Side-chain replacements in an antibody Fv modelled against a bacterial DUF1330 protein

An arginine on one strand of the target, a bacterial DUF1330 domain-containing protein, was the most distinctive residue of the site: the starting antibody met it at once through charge, hydrogen bonding and close packing. Around it lay nonpolar helix and strand residues and a long, partly acidic loop. Every structure and binding effect described here was a computational prediction, not a measurement.

Target sequence: MTAHVSVQIRIKDRAKLKEYASQAPATVAAHGGRFIVRGNVTEVLSGNADLDVVAMIEFPDAETARRWYNSAEYQALIPIREQGADMVFALVEMP

Starting design: VH: QVQLVQSGAEVKKPGSSVKVSCKASGGTFSRWQISWVRQAPGQGLEYLGWIRVYYGSTKYNEKFKGRVTITADKSTSTAYMELSSLRSEDTAVYYCARLIYYGGDDDYKAYWGQGTMVTVSS VL: DVVMTQSPLSLPVTLGQPASISCRSSQSEESGFIVAERYWFQQRPGQSPRRLIYKASNRDSGVPDRFSGSGSGTDFTLKISRVEAEDVGVYYCMQYLNGKYTFGQGTKLEIK

Structure prediction before any mutation:
């Protein structure tokens, strides 16, 4: 059963985000994930969220998504990620 | 119909500051992302920064090292750009613009103010 | 930092003939966490700029269909299929990336 990780991104520091973004996608690919949606936010239709980018990452299953997120190589990027942006990650399993 | 109307031309001395206003009409200003762009005489366009009016959040071009401050007043539908520590190379026409749509209207168009000439000379 | 390079910088064109302006970003392709968008602006003599193309290939309402945008990665192009007298002016590409706008140097289109 495939799983999806949604990512909502608010940019804080452009240089730090670029450094994160130069490395993080390779960790996704190494665990069989792929970006199926990505884009700059055109409009927040409802809610009070100051967003820049929304992405959706597909993984083979939720166990794989958790393993990716908790992997040493991804976790090592979190300090620079947090300097670069506020990001919200949500894991969803499809029926 | 949407309009962006800017304050008049200014002549400034080096080291001083300038604050340019940009009044919006005909749309939902409080939801817009308003950008400031300048154009030195005979030169191209250069980005200064933007504000998302609803959130009050800003992003600036680092080239200006914090000399730019962008604000907005929802009650008067007016955005402001202040450039401090002026230099002769800051002589330019300064534009406010809605360069991209970030909500608030059904209208996805871009809009530009008429420009404000700022001349920095001793 | 990102540099946007336009070519040519000066473009004399005969009325009714096609015109093509290219733009190149110095930064390689974006990742899944940052996304580049590409725009084209026209500035007629003595006027404020006007957006022609948003998100690489979409014409703004009211922009004639003789204008088209294309491209991917670091390279993108504005084409005018048939130049008219009203098309005289300076054309700017722009990239929106990582919360920042970057303009090209401009291309001056003239009728010869």
């Amino acid at each position: 059963m495939t799983a999806h990780v949604s990512v909502q991104i608010r940019i804080k520091d452009r240089a730090k985000l670029k450094e994160y973004a130069s490395q993080a996608p390779a960790t996704v690919a190494a665990h069989g994930g792929r970006f199926i949606v990505r884009g700059n936010v055109t409009e927040v239709l409802s809610g009070n969220a100051d967003l820049d980018v929304v992405a959706m990452i597909e993984f083979p299953d939720a166990e794989t998504a958790r393993r990716w997120y908790n992997s040493a190589e991804y976790q090592a990027l979190i300090p620079i990620r947090e300097q670069g942006a506020d990001m919200v990650f949500a894991l969803v399993e499809m029926p | 119909q949407v309009q962006l109307v800017q304050s008049g031309a200014e002549v400034k001395k080096p080291g001083s500051s300038v604050k340019v206003s940009c009044k919006a009409s005909g749309g939902t200003f409080s939801r817009w992302q308003i950008s400031w762009v300048r154009q030195a005489p005979g030169q191209g366009l250069e980005y200064l920064g933007w504000i998302r009016v609803y959130y009050g959040s800003t992003k600036y071009n680092e080239k200006f090292k914090g000399r730019v401050t962008i604000t907005a007043d929802k009650s008067t539908s007016t955005a402001y750009m202040e450039l401090s520590s002026l230099r002769s190379e800051d002589t330019a026409v300064y534009y406010c613009a809605r360069l991209i749509y970030y909500g608030g209207d059904d209208d996805y168009k871009a809009y530009w103010g008429q420009g404000t000439m700022v001349t920095v000379s001793s | 930092d990102v540099v946007m390079t336009q070519s040519p910088l000066s473009l004399p064109v005969t009325l009714g003939q096609p015109a093509s302006i290219s733009c190149r970003s110095s930064q390689s392709e974006e990742s899944g966490f940052i996304v580049a968008e590409r725009y084209w602006f026209q500035q007629r003599p003595g006027q404020s700029p006007r957006r022609l193309i948003y998100k690489a290939s979409n014409r703004d309402s009211g922009v004639p269909d003789r204008f088209s945008g294309s491209g991917s990665g670091t390279d993108f192009t504005l084409k005018i299929s048939r130049v008219e007298a009203e098309d005289v002016g300076v054309y700017y590409c722009m990239q929106y990336l990582n919360g920042k706008y970057t303009f090209g140097q401009g291309t001056k289109l003239e009728i010869k």

The prefixes H: and L: mark the antibody's heavy and light chains, and unprefixed residues belong to the target. Numbering runs sequentially along each chain. Each mutant was compared with the parent sequence, the best design up to that point.

1. H:Ser57→Thr/L:Tyr96→Arg ranked far worse than the starting design. The CDR-H2 serine had hydrogen-bonded to Asp50, and the CDR-L3 tyrosine had rested against Asn40. The mutant could not be placed reliably on the target, so its contacts offered no explanation, and neither replacement could be blamed alone.

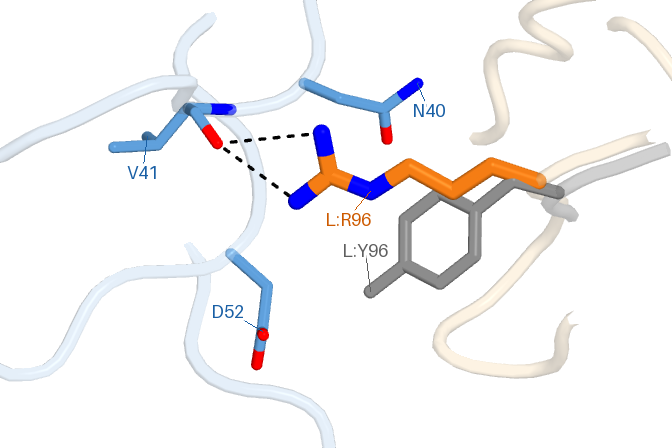
L:Tyr96→Arg with target Asn40, Val41 and Asp52; in close-ups the old side chain is gray, the new one orange and the target's residues blue. These views use one predicted model apiece and draw its polar contacts as dashes; some don't hold up in repeat predictions, and the text doesn't count them.

2. L:Asn98→Met was predicted to boost binding, and the mutant became the parent sequence. In CDR-L3, asparagine had touched Arg14 and hydrogen-bonded to its backbone. Methionine bonded to Arg14 through its own backbone and extended the packing to Leu17 and Lys18. Its flexible, nonpolar side chain probably suited the leucine and the hydrocarbon stems of these helical basic residues, outweighing a lost contact between L:Phe33 and Met87.

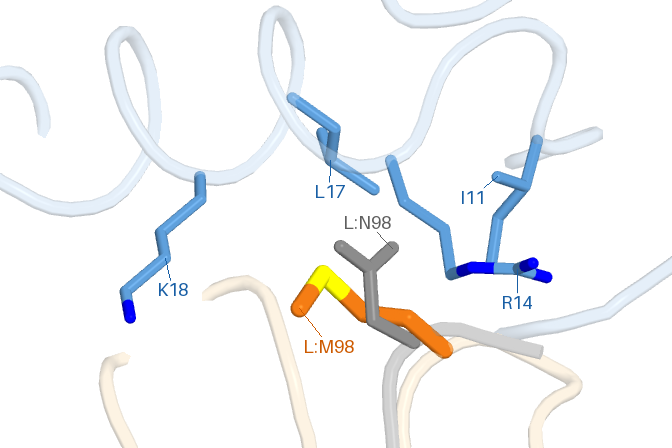
L:Asn98→Met with target Ile11, Arg14, Leu17 and Lys18.

3. L:Glu30→Tyr/L:Tyr96→His was computed to be strongly unfavorable. The CDR-L1 glutamate had formed a salt bridge with target Arg38, whereas the neutral tyrosine found no lasting partner. Histidine still lay against Asn40, but the pose shifted and L:Ser31 lost its backbone hydrogen bond to Arg38. Releasing that arginine was a plausible cause, although the histidine may have contributed.

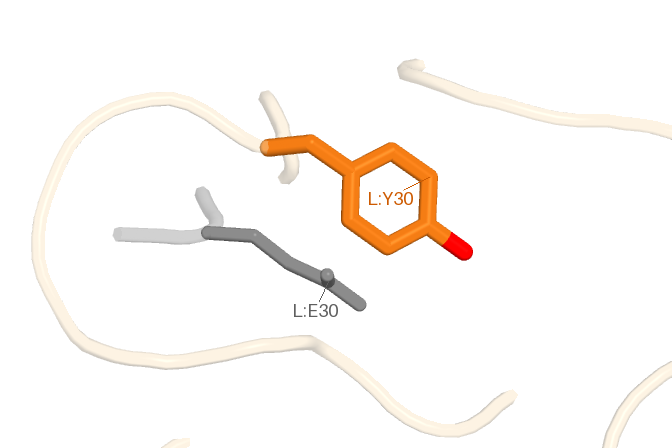
L:Glu30→Tyr, with the old binder laid onto the new pose and no target residue near enough to be drawn.

4. H:Ser57→Gln/L:Met98→Gly was predicted to diminish binding greatly. Glutamine touched Asp50 without reproducing the serine's hydrogen bond. Glycine, having no side chain, gave up the packing against Arg14, Leu17 and Lys18 and only grazed Ile11. H:Tyr55 also moved from Ala49 and Asp50 toward Gly47 and Asn48, so the cost may have been spread over both chains.

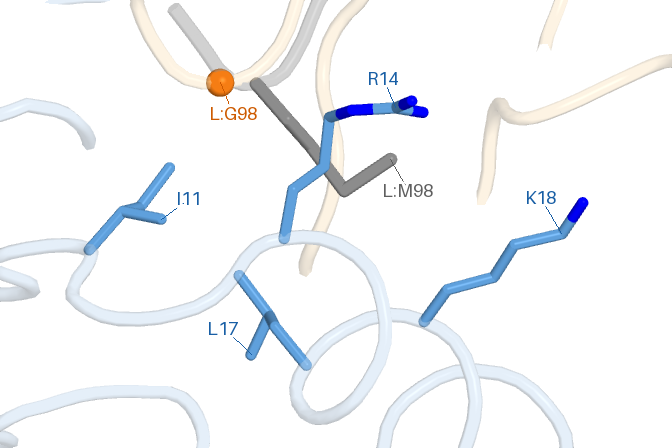
L:Met98→Gly with target Ile11, Arg14, Leu17 and Lys18.

5. With H:Tyr55→Trp/L:Gly32→Ile, the design ranked far worse. In CDR-H2, tryptophan still covered Asn48, Ala49 and Asp50 but lacked the tyrosine's hydrogen bond to the Ala49 backbone. In CDR-L1, isoleucine pressed against Pro25 and Phe35, which glycine had only brushed, while elsewhere H:Tyr102 left Val41. The added bulk was perhaps poorly accommodated at one or both positions.

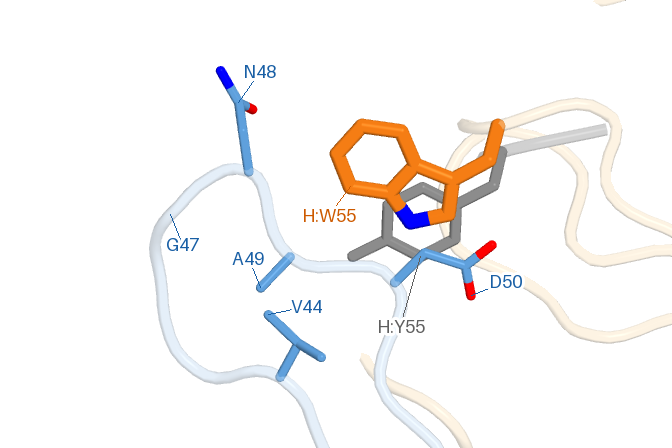
H:Tyr55→Trp with target Val44, Gly47, Asn48, Ala49 and Asp50.

6. H:Tyr55→Lys was computed to be unfavorable. Lysine retained the contact with Asn48 but lost those with Ala49 and Asp50, including the backbone hydrogen bond. Despite its positive charge, it formed no salt bridge with Asp50. This stretch of the target loop appeared to prefer a broad ring to a slender, charged chain.

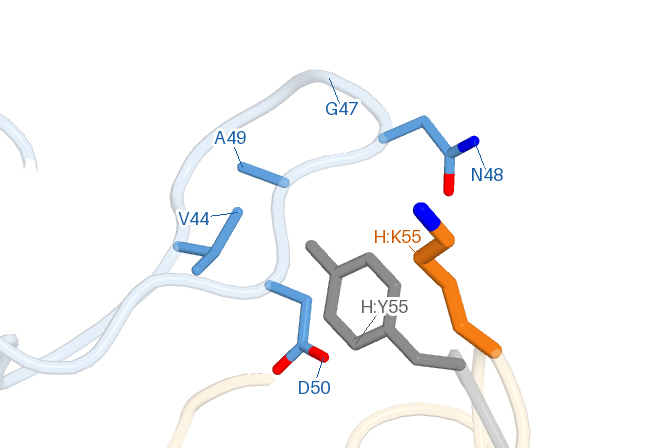
H:Tyr55→Lys with target Val44, Gly47, Asn48, Ala49 and Asp50.

7. L:Ser31→Ile/L:Phe33→Tyr ranked far worse than the parent sequence. Isoleucine leaned on Lys18 and forfeited the serine's hydrogen bonds with Ala21 and Arg38. The tyrosine ring kept Ile9 and Phe35 but exchanged Tyr20, Ala24 and Pro25 for Arg38 and Ala55. Removing a small polar anchor, adding a hydroxyl in nonpolar surroundings, or both, may have loosened CDR-L1 from the helix.

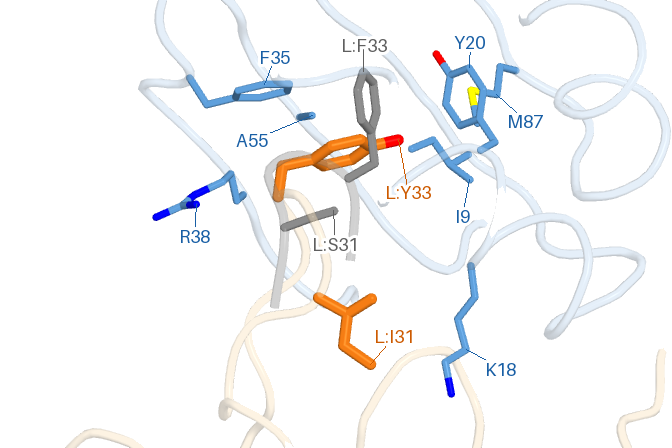
L:Ser31→Ile/L:Phe33→Tyr with target Ile9, Lys18, Tyr20, Phe35, Arg38, Ala55 and Met87.

8. L:Gly32→Tyr was predicted to diminish binding. The ring settled against Pro25 and Phe35, where glycine had made only faint contact, and L:Glu29 gained a salt bridge with Lys18. However, L:Ile34 lost Leu17 and L:Met98 lost Lys18. Filling this space had not helped in the isoleucine mutant either, suggesting that the loop relied on glycine's small size or backbone freedom.

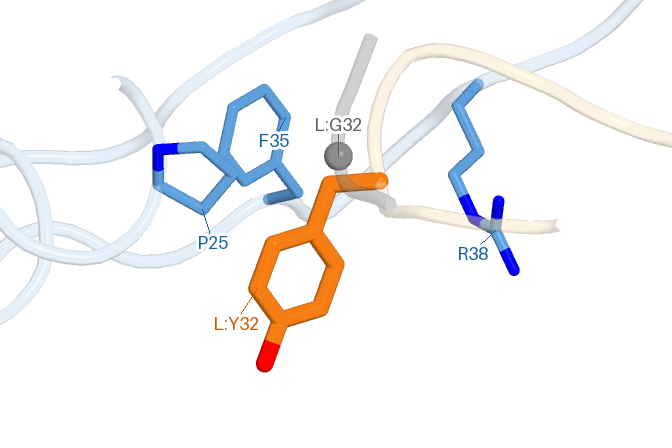
L:Gly32→Tyr with target Pro25, Phe35 and Arg38.

9. H:Tyr55→Phe/H:Gly103→Lys was computed to be favorable, and both replacements were carried forward. Phenylalanine gave up the hydrogen bond to Ala49 but kept the ring's packing and added Val44, which H:Arg52 now reached too. H:Arg31 gained Glu43 and Leu45. In CDR-H3, glycine had skimmed Thr42 and Glu43, and lysine held no stable contact. Closer nonpolar packing around Val44 was a likely explanation, though an indirect effect of the lysine could not be excluded.

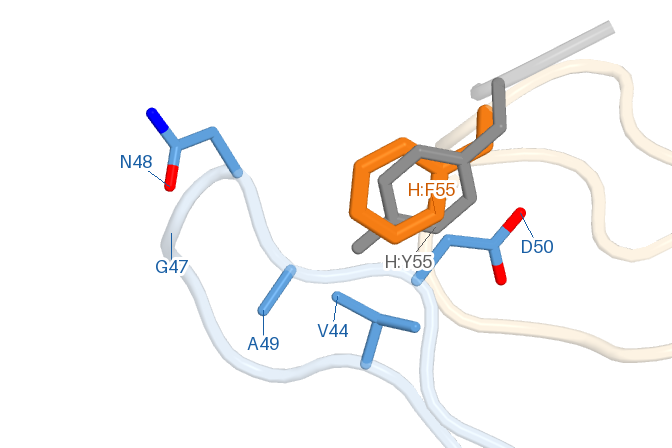
H:Tyr55→Phe with target Val44, Gly47, Asn48, Ala49 and Asp50.

10. For L:Ser31→Asn/L:Glu37→Thr, binding was predicted to diminish sharply. Asparagine still hydrogen-bonded to the Ala21 backbone, and threonine to Asn40, but neither packed against its partner as before. The pose shifted, the backbone bond to Arg38 passed to L:Gly32, and H:Arg31 lost Glu43 and Leu45. Preserving hydrogen bonds was apparently not enough without the accompanying fit.

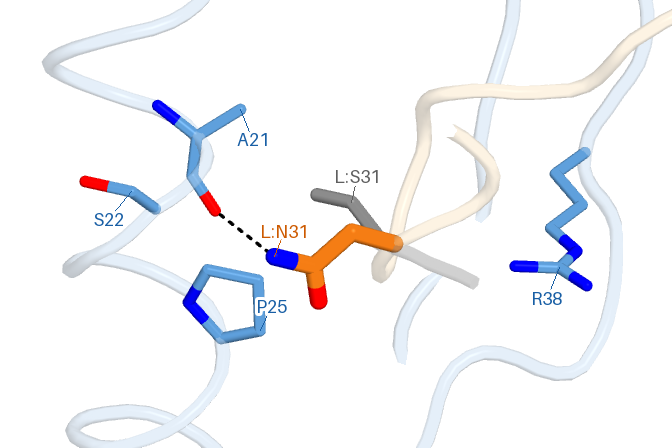
L:Ser31→Asn with target Ala21, Ser22, Pro25 and Arg38.

11. The mutant H:Tyr54→Ser/H:Phe55→Lys ranked worse. The tyrosine had lain against Val44 and Ser46 and hydrogen-bonded to the Gly47 backbone, whereas serine scarcely reached Val44. Lysine bonded to Asn48 but left Val44, Ala49 and Asp50. In keeping with the earlier lysine mutant, a new polar contact seemed a poor exchange for aromatic cover of the loop.

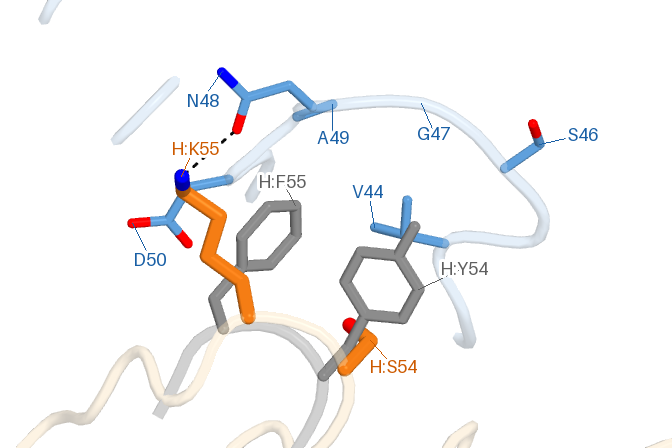
H:Tyr54→Ser/H:Phe55→Lys with target Val44, Ser46, Gly47, Asn48, Ala49 and Asp50.

12. H:Phe55→Tyr/L:Met98→Gln was computed to be highly unfavorable. Tyrosine recovered its bond to the Ala49 backbone and lost Val44. Glutamine touched Ile11 and bonded to the Arg14 backbone, but no longer engaged Leu17 or Lys18. Each replacement added polarity at the expense of nonpolar packing, which probably explained the result, although their shares were not separable.

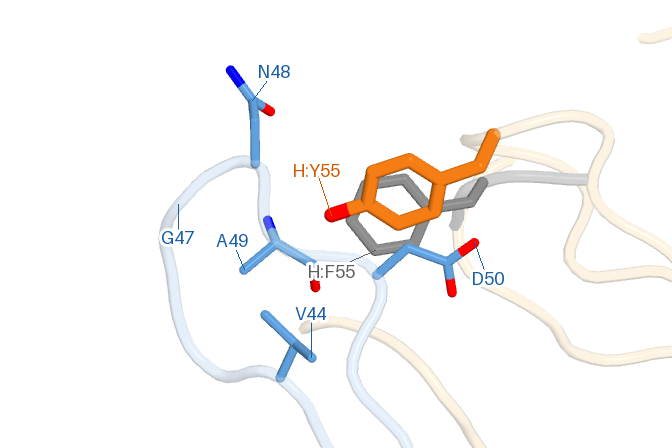
H:Phe55→Tyr with target Val44, Gly47, Asn48, Ala49 and Asp50.

13. H:Tyr101→Gly/L:Arg38→Tyr ranked better and became the parent sequence. The CDR-H3 tyrosine by then made only marginal contact with Thr42, as did the glycine, and neither residue at L:38 in CDR-L1 touched the target consistently. Elsewhere, H:Arg31 gained packing with Val44 and L:Gln27 a hydrogen bond to Lys18. The replaced residues' own contacts did not explain the improvement.

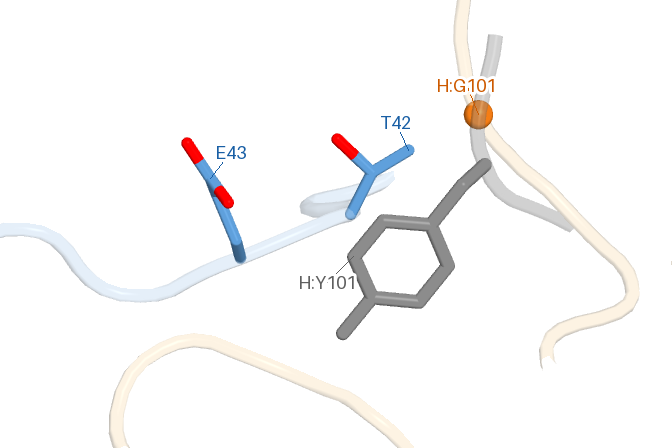
H:Tyr101→Gly with target Thr42 and Glu43.

14. H:Arg31→Ser/L:Gly99→Leu was computed to be roughly neutral and was not retained. In CDR-H1, serine kept the main-chain hydrogen bond with Val44 and added a bond to Glu43, but lost the arginine's packing against Val44 and Leu45. In CDR-L3, leucine met Ile11 and Asp52, where glycine had hardly reached the target. The replacements may have offset each other, or each may have mattered little.

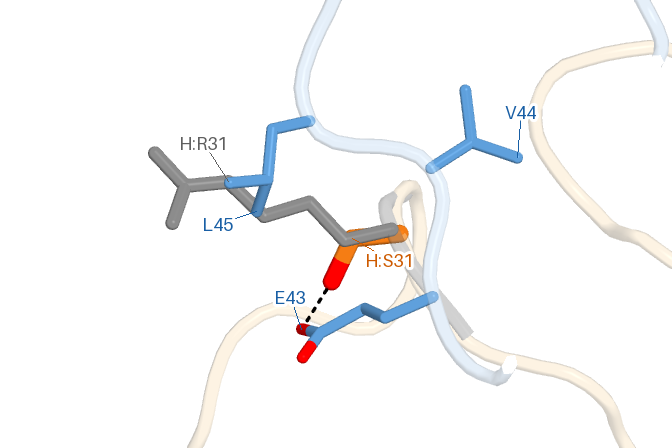
H:Arg31→Ser with target Glu43, Val44 and Leu45.

15. H:Arg31→Tyr/H:Ser57→Tyr was predicted to diminish binding severely. H:Tyr31 only brushed Glu43, Val44 and Leu45, and the main-chain bond to Val44 disappeared. H:Tyr57 lay against Asp50 and Asp52, hydrogen-bonding to the latter instead of the former, while H:Arg52 lost its salt bridges with these aspartates. A ring in place of the small serine may have disrupted this charged network, though neither replacement was tested alone.

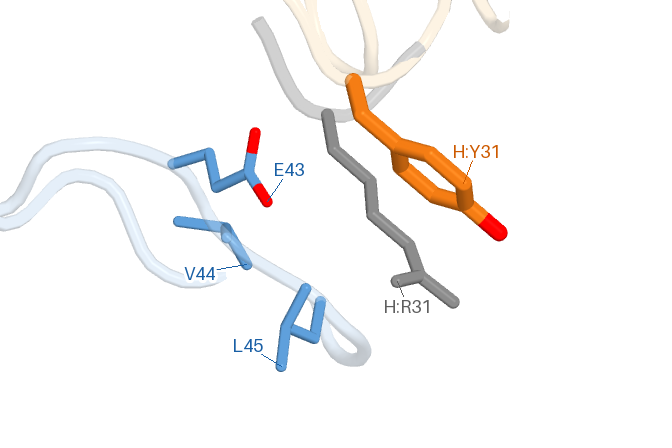
H:Arg31→Tyr with target Glu43, Val44 and Leu45.

The best design overall was mutant 13, which carried L:Asn98→Met, H:Tyr55→Phe/H:Gly103→Lys and H:Tyr101→Gly/L:Arg38→Tyr. It ranked far better than the starting design, and its interface was predicted with confidence.

Final design: VH: QVQLVQSGAEVKKPGSSVKVSCKASGGTFSRWQISWVRQAPGQGLEYLGWIRVYFGSTKYNEKFKGRVTITADKSTSTAYMELSSLRSEDTAVYYCARLIGYKGDDDYKAYWGQGTMVTVSS VL: DVVMTQSPLSLPVTLGQPASISCRSSQSEESGFIVAEYYWFQQRPGQSPRRLIYKASNRDSGVPDRFSGSGSGTDFTLKISRVEAEDVGVYYCMQYLMGKYTFGQGTKLEIK

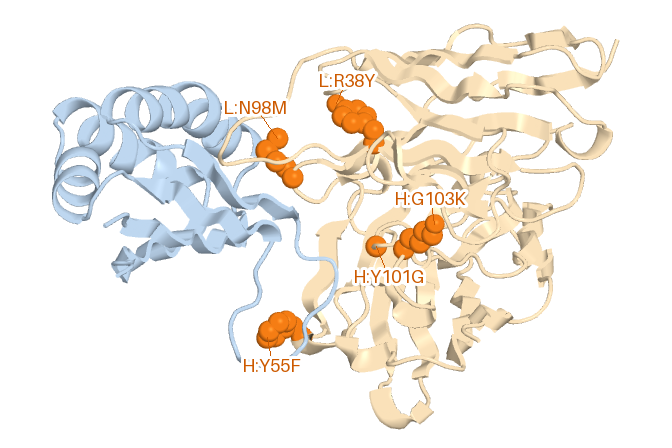
The whole final complex, with the target pale blue, the binder pale orange and the side chains that differ from the start as orange spheres.

Taken together, the predictions favored nonpolar cover of both the target's helical face and its long loop. The clearest preference was for methionine at L:98, lying along Arg14, Leu17 and Lys18. Nearby, the best design set L:Phe33 among Val7, Tyr20, Ala24, Pro25 and Phe35, with L:Ile34 against Leu17 and Ala21. On the loop, the favored designs placed the aromatic H:Tyr54 and H:Phe55 around Val44, whose backbone bonded to that of H:31.

The favored designs also kept closely fitted polar partners: acidic L:Glu30 for Arg38, small L:Ser31 for Ala21, L:Glu37 and L:Tyr96 for Asn40, basic H:Arg52 for Asp50 and Asp52, and small H:Ser57 for Asp50. Single replacements argued against lysine at H:55 and a large ring in place of L:Gly32. Paired replacements, less conclusively, argued against losing the charge at L:30, enlarging L:31 or H:57, and adding polar groups at L:33 or L:98.